Nanobody mutations against an orphan protein from Moritella

The target is an orphan protein from Moritella, or possibly one domain of it: MLAVEFEILVKDGLALVSRVKQEIRFIRSCNYTQASLDILHTASFNLDSVEDLLNYANELALKNNDVAGEKVLIASHAIKKVQSMLSRQFDAELDCESQPWFENVAANIGICA

The starting nanobody, with both chains numbered sequentially rather than by an antibody scheme: QVQLVESGGGSVQAGGSLRLSCAASGSSILNYSFGWFRQAPGKEREGVAALGTLTGVRYYADSVKGRFTVSLDNAKNTVYLQMNSLKPEDTALYYCAAAKDIADLISNPEKVNYWGQGTQVTVSA

Backbone model:
């Protein structure tokens, strides 16, 4: 996978994380129950870790380190887990696996595997 | 470029129901959050409902809570607004909107990325 294509993949993952965090911030402003707020706290903490992991993956890729793809794959699973947890809490009907970024991760990382 | 096409507007008596549809093309609906705005003659455009497509969070204006429901069908790339127990004050031109940040679908129409053309809803007493 070309380095520029990997940087775009990481950038798009960070944008996805940013959008989920924007929705979490909005949910907090709506004064949901304490149980919901605890779940949002956990989700926000996990997404901060995902952001760090994606930035680290990009650093590894700049050094041509083979494990950069593995870090993106771990990040993608963590994002899906957060979305699934939030979807269950708020009774949402979302298809997280249809999102284009996850398909791009599968296509590009799966080639490397 | 995303295109949004509304349908389902029309005339109905008070107490009736309508379902508005917003078909998106040019992108997956999961790349944006979606909302519905409405504008009555002589009034400012106001956010009515919004859906955060990444978490499923839904917002409704106080005037429509319990009567309106926003939803999506990813297979049809379409967002819906189910409007029940309609009142004459719901009469307006209804717009589908797409934005990256759900907050902009509530109070910042100038930051909305894409608008539909609007569909008229008329509720007679």
């Amino acid at each position: 996978m070309l380095a520029v294509e990997f940087e775009i993949l990481v950038k798009d993952g960070l944008a996805l994380v940013s959008r989920v965090k924007q929705e979490i911030r909005f949910i907090r402003s709506c004064n949901y129950t304490q149980a919901s707020l605890d779940i949002l706290h956990t989700a926000s903490f996990n997404l901060d870790s995902v952001e760090d992991l994606l930035n680290y993956a990009n650093e590894l890729a700049l050094k041509n380190n083979d494990v950069a793809g593995e870090k993106v794959l771990i990040a993608s699973h963590a994002i899906k887990k957060v979305q699934s947890m939030l979807s269950r809490q708020f009774d949402a009907e979302l298809d997280c696996e249809s999102q284009p970024w996850f398909e791009n991760v599968a296509a590009n990382i799966g080639i490397c595997a | 470029q995303v295109q949004l096409v509304e349908s389902g507007g029309g005339s109905v008596q008070a107490g009736g129901s309508l379902r508005l549809s917003c078909a998106a093309s040019g992108s997956s609906i999961l790349n944006y959050s979606f909302g519905w705005f409405r504008q009555a003659p002589g009034k400012e455009r106001e956010g009515v409902a919004a859906l955060g497509t990444l978490t499923g969070v839904r917002y409704y204006a106080d005037s429509v809570k319990g009567r309106f429901t926003v939803s999506l069908d990813n297979a049809k790339n379409t967002v819906y607004l189910q409007m029940n127990s309609l009142k004459p004050e719901d009469t307006a031109l209804y717009y589908c909107a797409a934005a990256k940040d759900i907050a902009d679908l509530i109070s910042n129409p100038e930051k909305v990325n894409y608008w539909g053309q609007g569909t008229q809803v008329t509720v007679s007493a």

Every structure and outcome here is a computed prediction, and none rests on a binding measurement.

The first mutant changes S to G at position 33 in CDR1, and I to P at 106 and V to I at 112 in CDR3. Predicted binding is essentially unchanged. Glycine gives up the serine's hydrogen bond to the target's E23, proline rests against the target's F26 as isoleucine did, and position 112 makes no lasting contact. The binder's D101 leaves the target's Q22, while its K100 moves away from the like-charged target residue R19, so losses and benefits may cancel. The starting design remains the parent sequence.

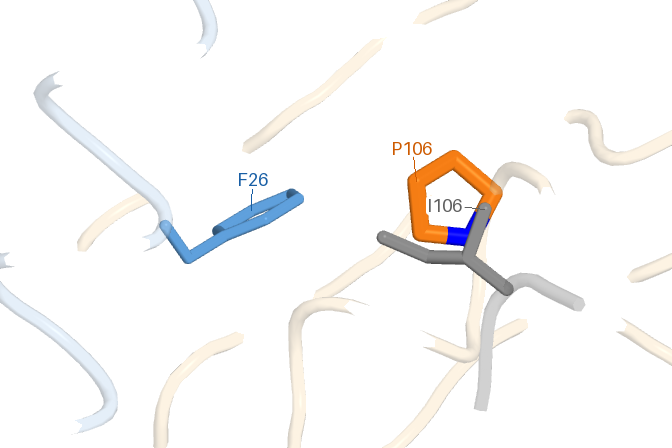
I to P at position 106 beside the target's F26, with the old side chain gray, the new one orange and the target blue. Throughout, dashed lines are the polar contacts of just the one model drawn; the text goes by what most predictions agree on, which may be fewer bonds.

Changing L to I at position 54 and V to R at 57, both in CDR2, gives a predicted loss. In the parent sequence, L54 lies against the target's L16, R19, V20 and E23, with backbone hydrogen bonds to E23 and Q83, while V57 meets the target's F26 and I27. The mutant cannot be placed reliably on the target. Either altered branching at 54 or a charge against that nonpolar patch could be responsible.

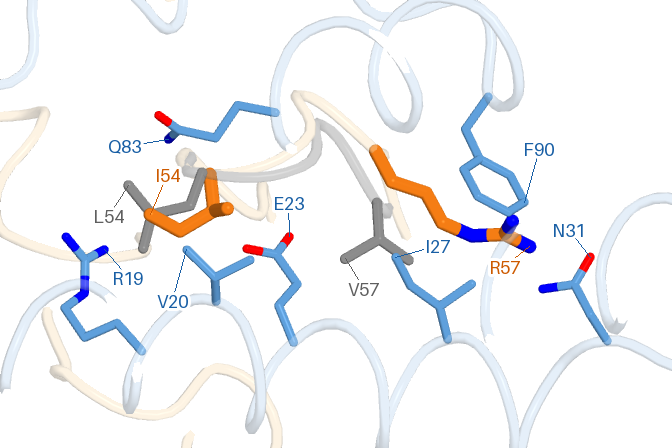
L to I at position 54 and V to R at 57, with target residues including R19, V20, E23 and I27.

With L to A at position 30 in CDR1, plus G to A at 56 and Y to N at 59 in CDR2, the mutant comes out behind in the prediction. Its binding position is uncertain. L30 had covered the target's S98 and Q99, G56 had grazed E23, A92 and L94, and Y59 had leaned on F26. Shrinking the side chains at 30 and 59 plausibly removes useful surface, though the effects cannot be separated.

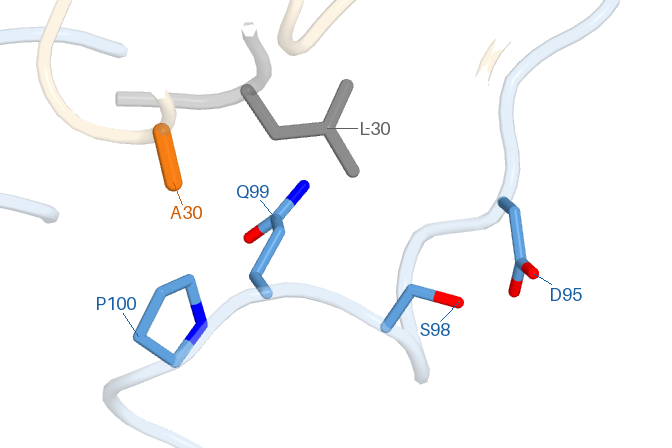
L to A at position 30, overlaid on the parent's pose, near the target's D95, S98, Q99 and P100.

Y to F at position 32 in CDR1 leaves the prediction level. Both rings only brush the target's R19, so the tyrosine hydroxyl appears to contribute little here. The parent sequence keeps its tyrosine.

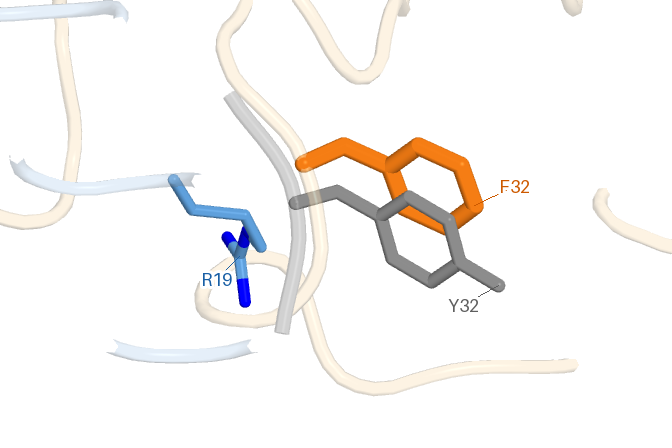
Y to F at position 32 beside the target's R19.

Predicted binding is weaker with N to L at position 31, also in CDR1. N31 had hydrogen-bonded to the target's R19 through its backbone, and the mutant has no well-defined binding position. Leucine has the same backbone atoms, so the effect may be indirect: asparagine readily adopts turn conformations that leucine finds less comfortable.

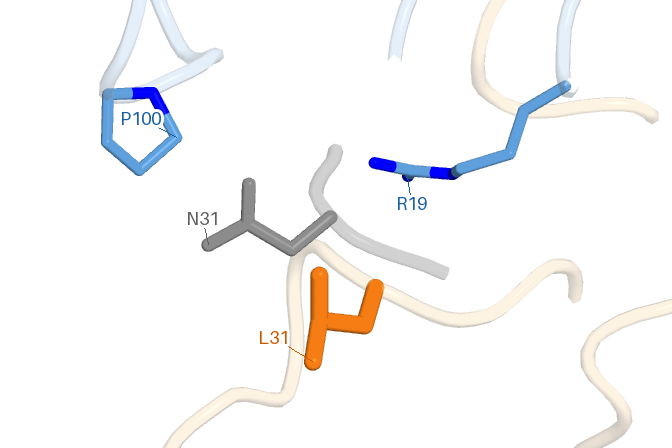
N to L at position 31, with the target's R19 and P100.

L to N at position 54 in CDR2, together with D to V at 101 in CDR3, brings a large predicted loss. No dependable complex emerges. A polar amide seems a poor substitute for leucine against the target's L16 and V20, but valine also replaces the residue that touched the target's Q22, and either could matter.

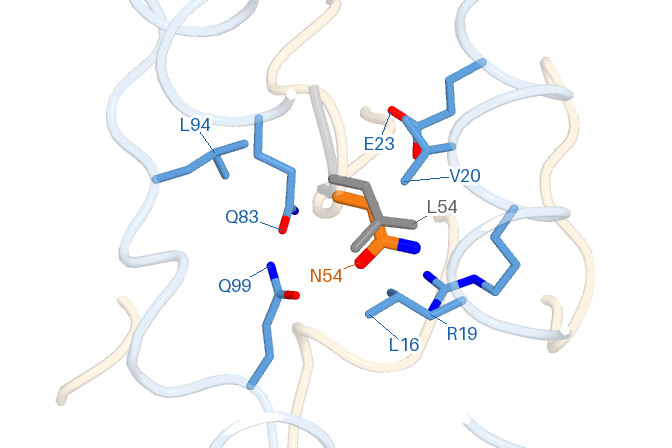
L to N at position 54, overlaid on the parent's pose, among target residues including L16, R19, V20 and E23.

Pairing L to Y at position 30 with L to T at 54 yields a predicted gain. Y30 keeps the backbone hydrogen bond to the target's R19 and lies against P100 instead of S98 and Q99. T54 still meets the target's L16, R19 and V20, keeps its backbone bonds, and adds a side-chain hydrogen bond to E23. Threonine's methyl and hydroxyl groups may suit this mixed surface. The binder's T53 also gains a backbone bond to the target's Q99, and K100 moves away from R19. Neither mutation can be credited alone, and both enter the parent sequence.

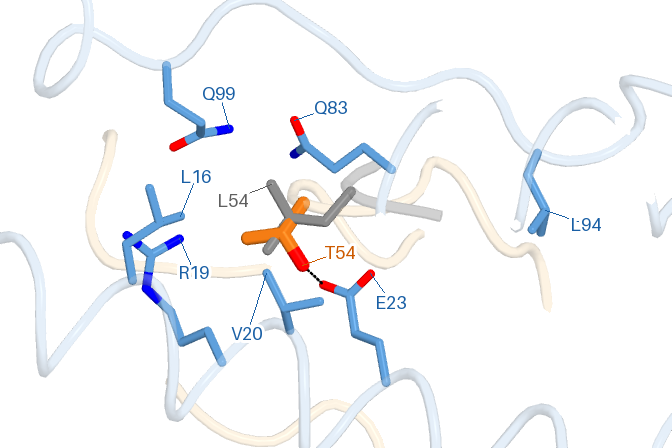
L to T at position 54, with target residues including L16, R19, V20, E23 and Q83.

The next mutant has T to L at position 54, plus K to R at 111 and V to I at 112 in CDR3, and it comes out ahead in the prediction. Leucine again presses against the target's E23, in place of threonine's side-chain hydrogen bond. Y30 shifts from the target's P100 toward Q99 and hydrogen-bonds to the backbone of D95, while the binder's S28 takes up P100. Positions 111 and 112 stay off the target, so fuller packing at 54 is a plausible explanation, though indirect effects remain possible. All three mutations are carried forward.

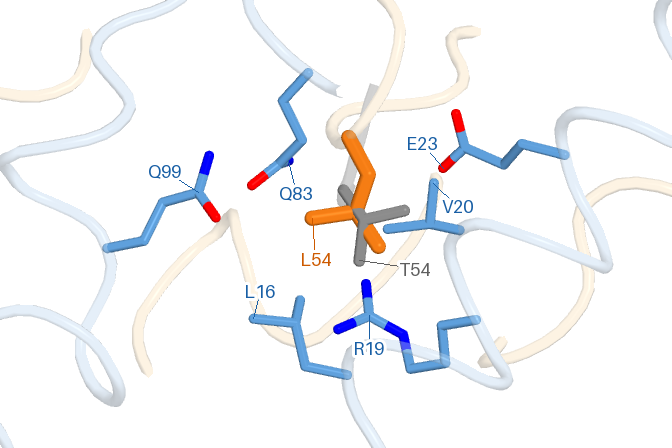
T to L at position 54, with target residues including L16, R19, V20, E23 and Q83.

Predicted binding is much weaker after Y to L at position 30, G to R at 56 and, in CDR3, A to S at 103. The mutant finds no convincing placement. Leucine lacks the hydroxyl that reached the target's D95, although the starting design did accommodate leucine here. Arginine may crowd the spot where glycine skimmed the target's E23, F90, A92 and L94. A103 had no persistent contact to lose.

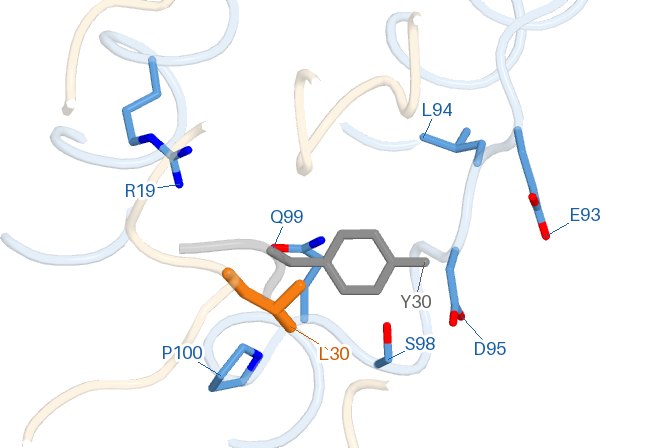
Y to L at position 30, with target residues including R19, D95, S98, Q99 and P100.

S to D at position 33 produces a predicted gain on its own. Serine had hydrogen-bonded to the target's E23, whereas aspartate forms a salt bridge with the target's R19. It also sits against the like-charged E23, but the attraction apparently outweighs that repulsion. The binder's Y32 gains a backbone hydrogen bond to R19 and its V57 reaches the target's F90, while T55 leaves the target's I27. D33 joins the parent sequence.

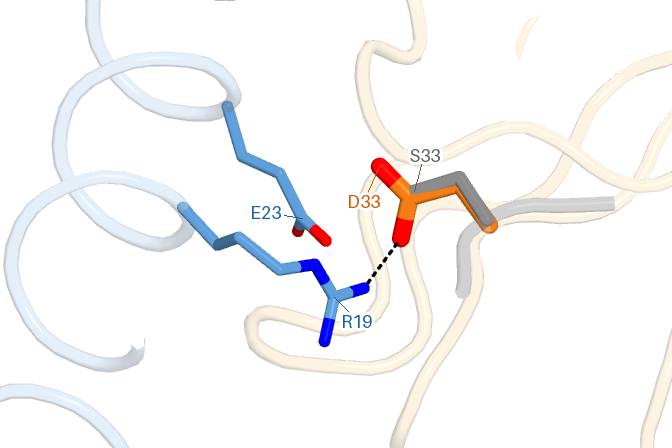
S to D at position 33, with the target's R19 and E23.

A large predicted loss follows Y to G at position 30, D to G at 33 and Y to W at 59. The complex is no longer modelled with confidence. The glycines remove the ring that covered the target's S98 and Q99 and the charge that paired with R19, and they may loosen CDR1. Tryptophan also adds bulk where Y59 met the target's F26, so there are several possible causes.

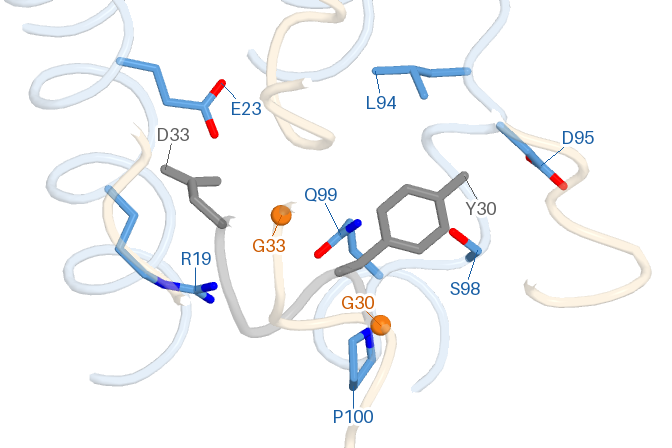
Y to G at position 30 and D to G at 33, with target residues including R19, E23, D95 and Q99.

With I to F at position 106 alone, the mutant falls far behind in the prediction. Phenylalanine contacts the target's F26, as isoleucine did, and the differences appear elsewhere. Y30 loses its bond to the target's D95 and takes over P100 from the binder's S28, D33 no longer rests on E23, and the framework residue N74 touches the target's S98. The larger ring may shift how the nanobody sits, but these contacts hardly explain so large a loss.

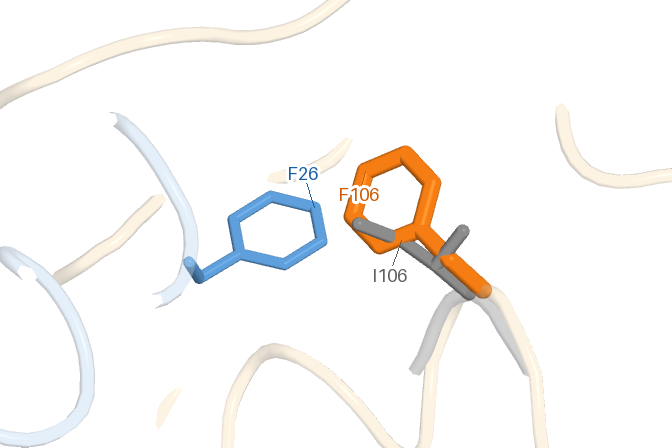
I to F at position 106 beside the target's F26.

Y to I at position 32 makes predicted binding much weaker. The parent's Y32 hydrogen-bonds to the target's R19 through its backbone, and the mutant has no trustworthy pose. Since phenylalanine was tolerated in the starting design, an aromatic ring here may help hold CDR1 in shape in a way that branched isoleucine cannot.

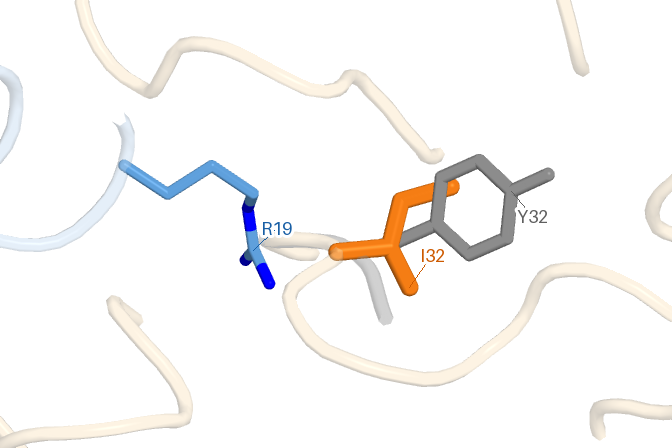
Y to I at position 32, overlaid on the parent's pose, beside the target's R19.

T to D at position 53 and R to I at 58, both in CDR2, cause a large predicted loss. The mutant's placement is unresolved. T53 had made a backbone hydrogen bond to the target's E23, so aspartate may add repulsion near that glutamate and the binder's own D33. Isoleucine, meanwhile, cannot make R58's hydrogen bond to the backbone of the target's F90.

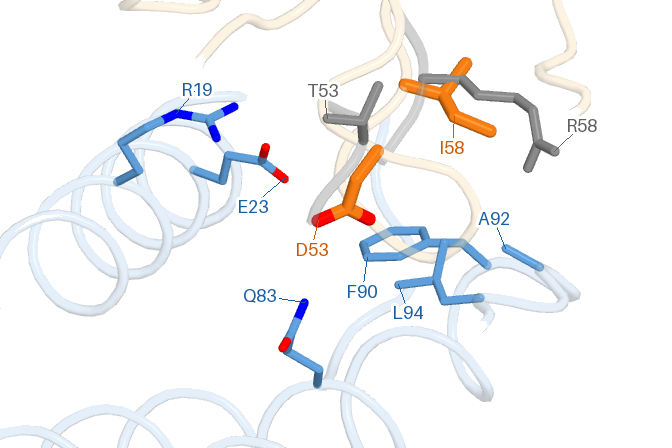
T to D at position 53 and R to I at 58, overlaid on the parent's pose, with target residues including R19, E23 and F90.

Predicted binding is stronger when F to M at position 34 in CDR1 accompanies I to F at 106. Neither residue at 34 holds a contact with the target, and F106 again meets F26. L54 now lies against the target's Q99 and bonds to it through its backbone, and Y30 adds P100. The bonds from Y30 to the target's D95 and from T53 to E23 disappear. Because F106 alone was a large predicted loss, M34 makes the difference in this background. Position 34 usually points into a nanobody's core, so flexible methionine may let the loops settle differently. Both mutations pass into the parent sequence.

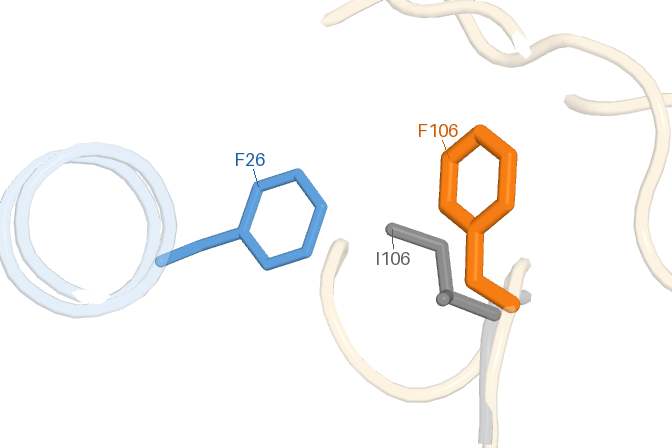
I to F at position 106, in the mutant that also carries M34, beside the target's F26.

L to Q at position 54 puts the mutant well behind in the prediction. Glutamine keeps the contact with the target's R19 and the backbone bond to Q83, but loses L16, V20 and Q99. The neighboring T55 also leaves the target's L86. This site seems to need a side chain that covers L16 and V20, which both leucine and threonine managed.

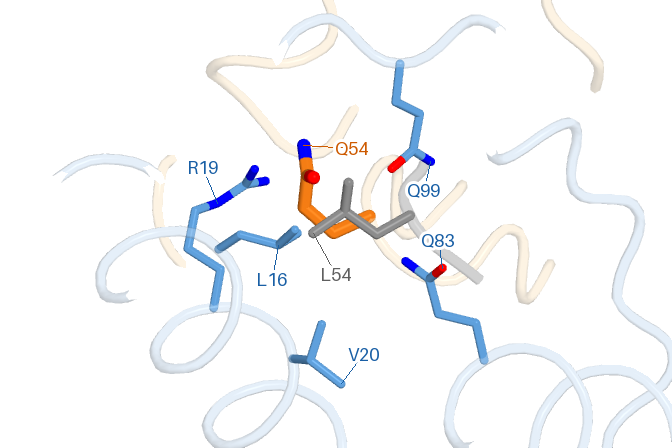
L to Q at position 54, with the target's L16, R19, V20, Q83 and Q99.

For D to K at position 33 combined with F to M at 106, the result is a large predicted loss. Lysine forms a salt bridge with the target's E23 in place of aspartate's bridge to R19, and the binder's Y32 and T53 lose their hydrogen bonds to R19 too. Methionine fails to hold the target's F26. Either mutation could be responsible, but the new salt bridge does not make up for what is lost.

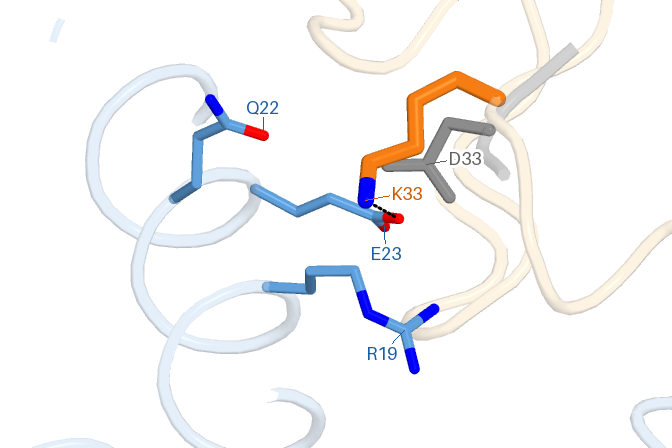
D to K at position 33, with the target's R19, Q22 and E23.

Y to Q at position 30 leaves predicted binding far weaker. The backbone hydrogen bond to the target's R19 and the contact with Q99 survive, but S98 and P100 are released. The binder's S28 also leaves P100, and L54 and T55 lose backbone bonds to the target's Q99 and S87. Tyrosine's broad ring probably braces this edge of the interface better than a flexible amide.

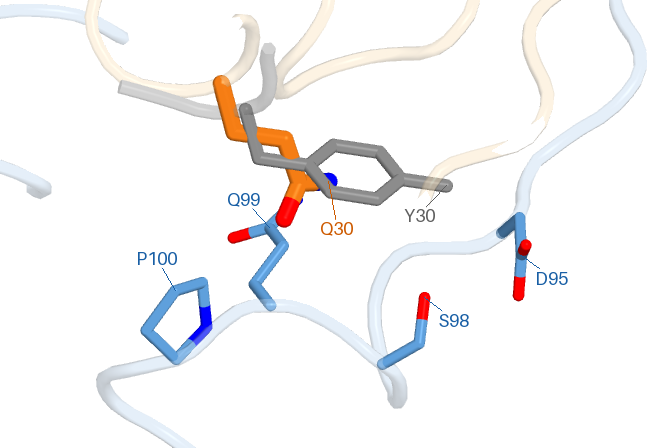
Y to Q at position 30, with the target's D95, S98, Q99 and P100.

With T to N at position 53, the mutant comes out far behind in the prediction. Threonine's hydrogen bond to the target's R19 gives way to a backbone bond to Q99. The binder's G56 bonds to the target's E93 and its R58 forms a salt bridge with D91, but S28 leaves the target's P100, and Y30 leaves S98 and Q99. The new polar contacts apparently do not repay the loosened hold on R19 and that edge.

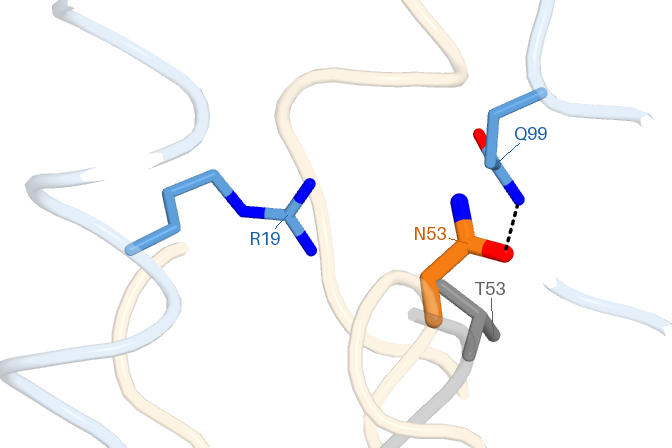
T to N at position 53, with the target's R19 and Q99.

The best design overall is the parent sequence carrying Y30, D33, M34, F106, R111 and I112, with its original L54 restored. It comes out far ahead of the start in the prediction, and its interface is modelled with confidence.

Its sequence is: QVQLVESGGGSVQAGGSLRLSCAASGSSIYNYDMGWFRQAPGKEREGVAALGTLTGVRYYADSVKGRFTVSLDNAKNTVYLQMNSLKPEDTALYYCAAAKDIADLFSNPERINYWGQGTQVTVSA

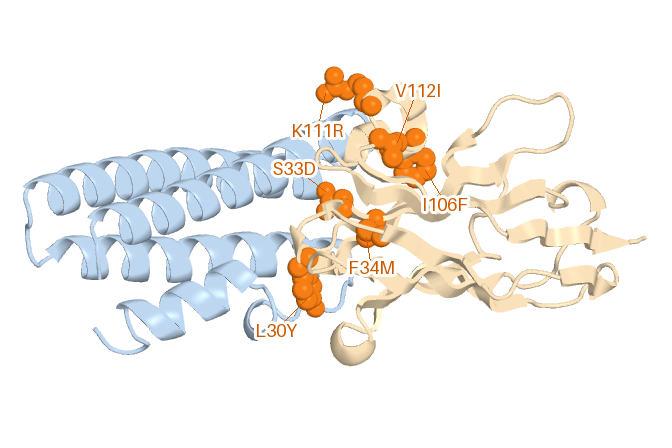
The whole final complex, with the target pale blue, the binder pale orange and the side chains that differ from the start as orange spheres.

The predictions favor a binder built around the target's helix bearing R19, E23 and F26. R19 takes a salt bridge from aspartate at binder position 33, a hydrogen bond from threonine at 53, and backbone bonds from 30 and 32. The target's E23 accepts hydrogen bonds from the binder's T55 and Y59. Leucine at 54 covers the target's L16 and V20, and tyrosine at 30 spans S98, Q99 and P100. Nonpolar and aromatic side chains at 59, 102, 103 and 106 surround the target's F26, while valine at 57 meets F90.

The predictions disfavor glutamine at 30 or 54, asparagine at 53, leucine at 31 and isoleucine at 32, where an aromatic ring seems preferable. Added charges at 53, 56 and 57 and a reversed charge at 33 are suspect, though each was tried only alongside other mutations. Phenylalanine at 106 is favored only together with methionine at 34, so a side chain facing this target has to be chosen with the residues supporting the loops in mind.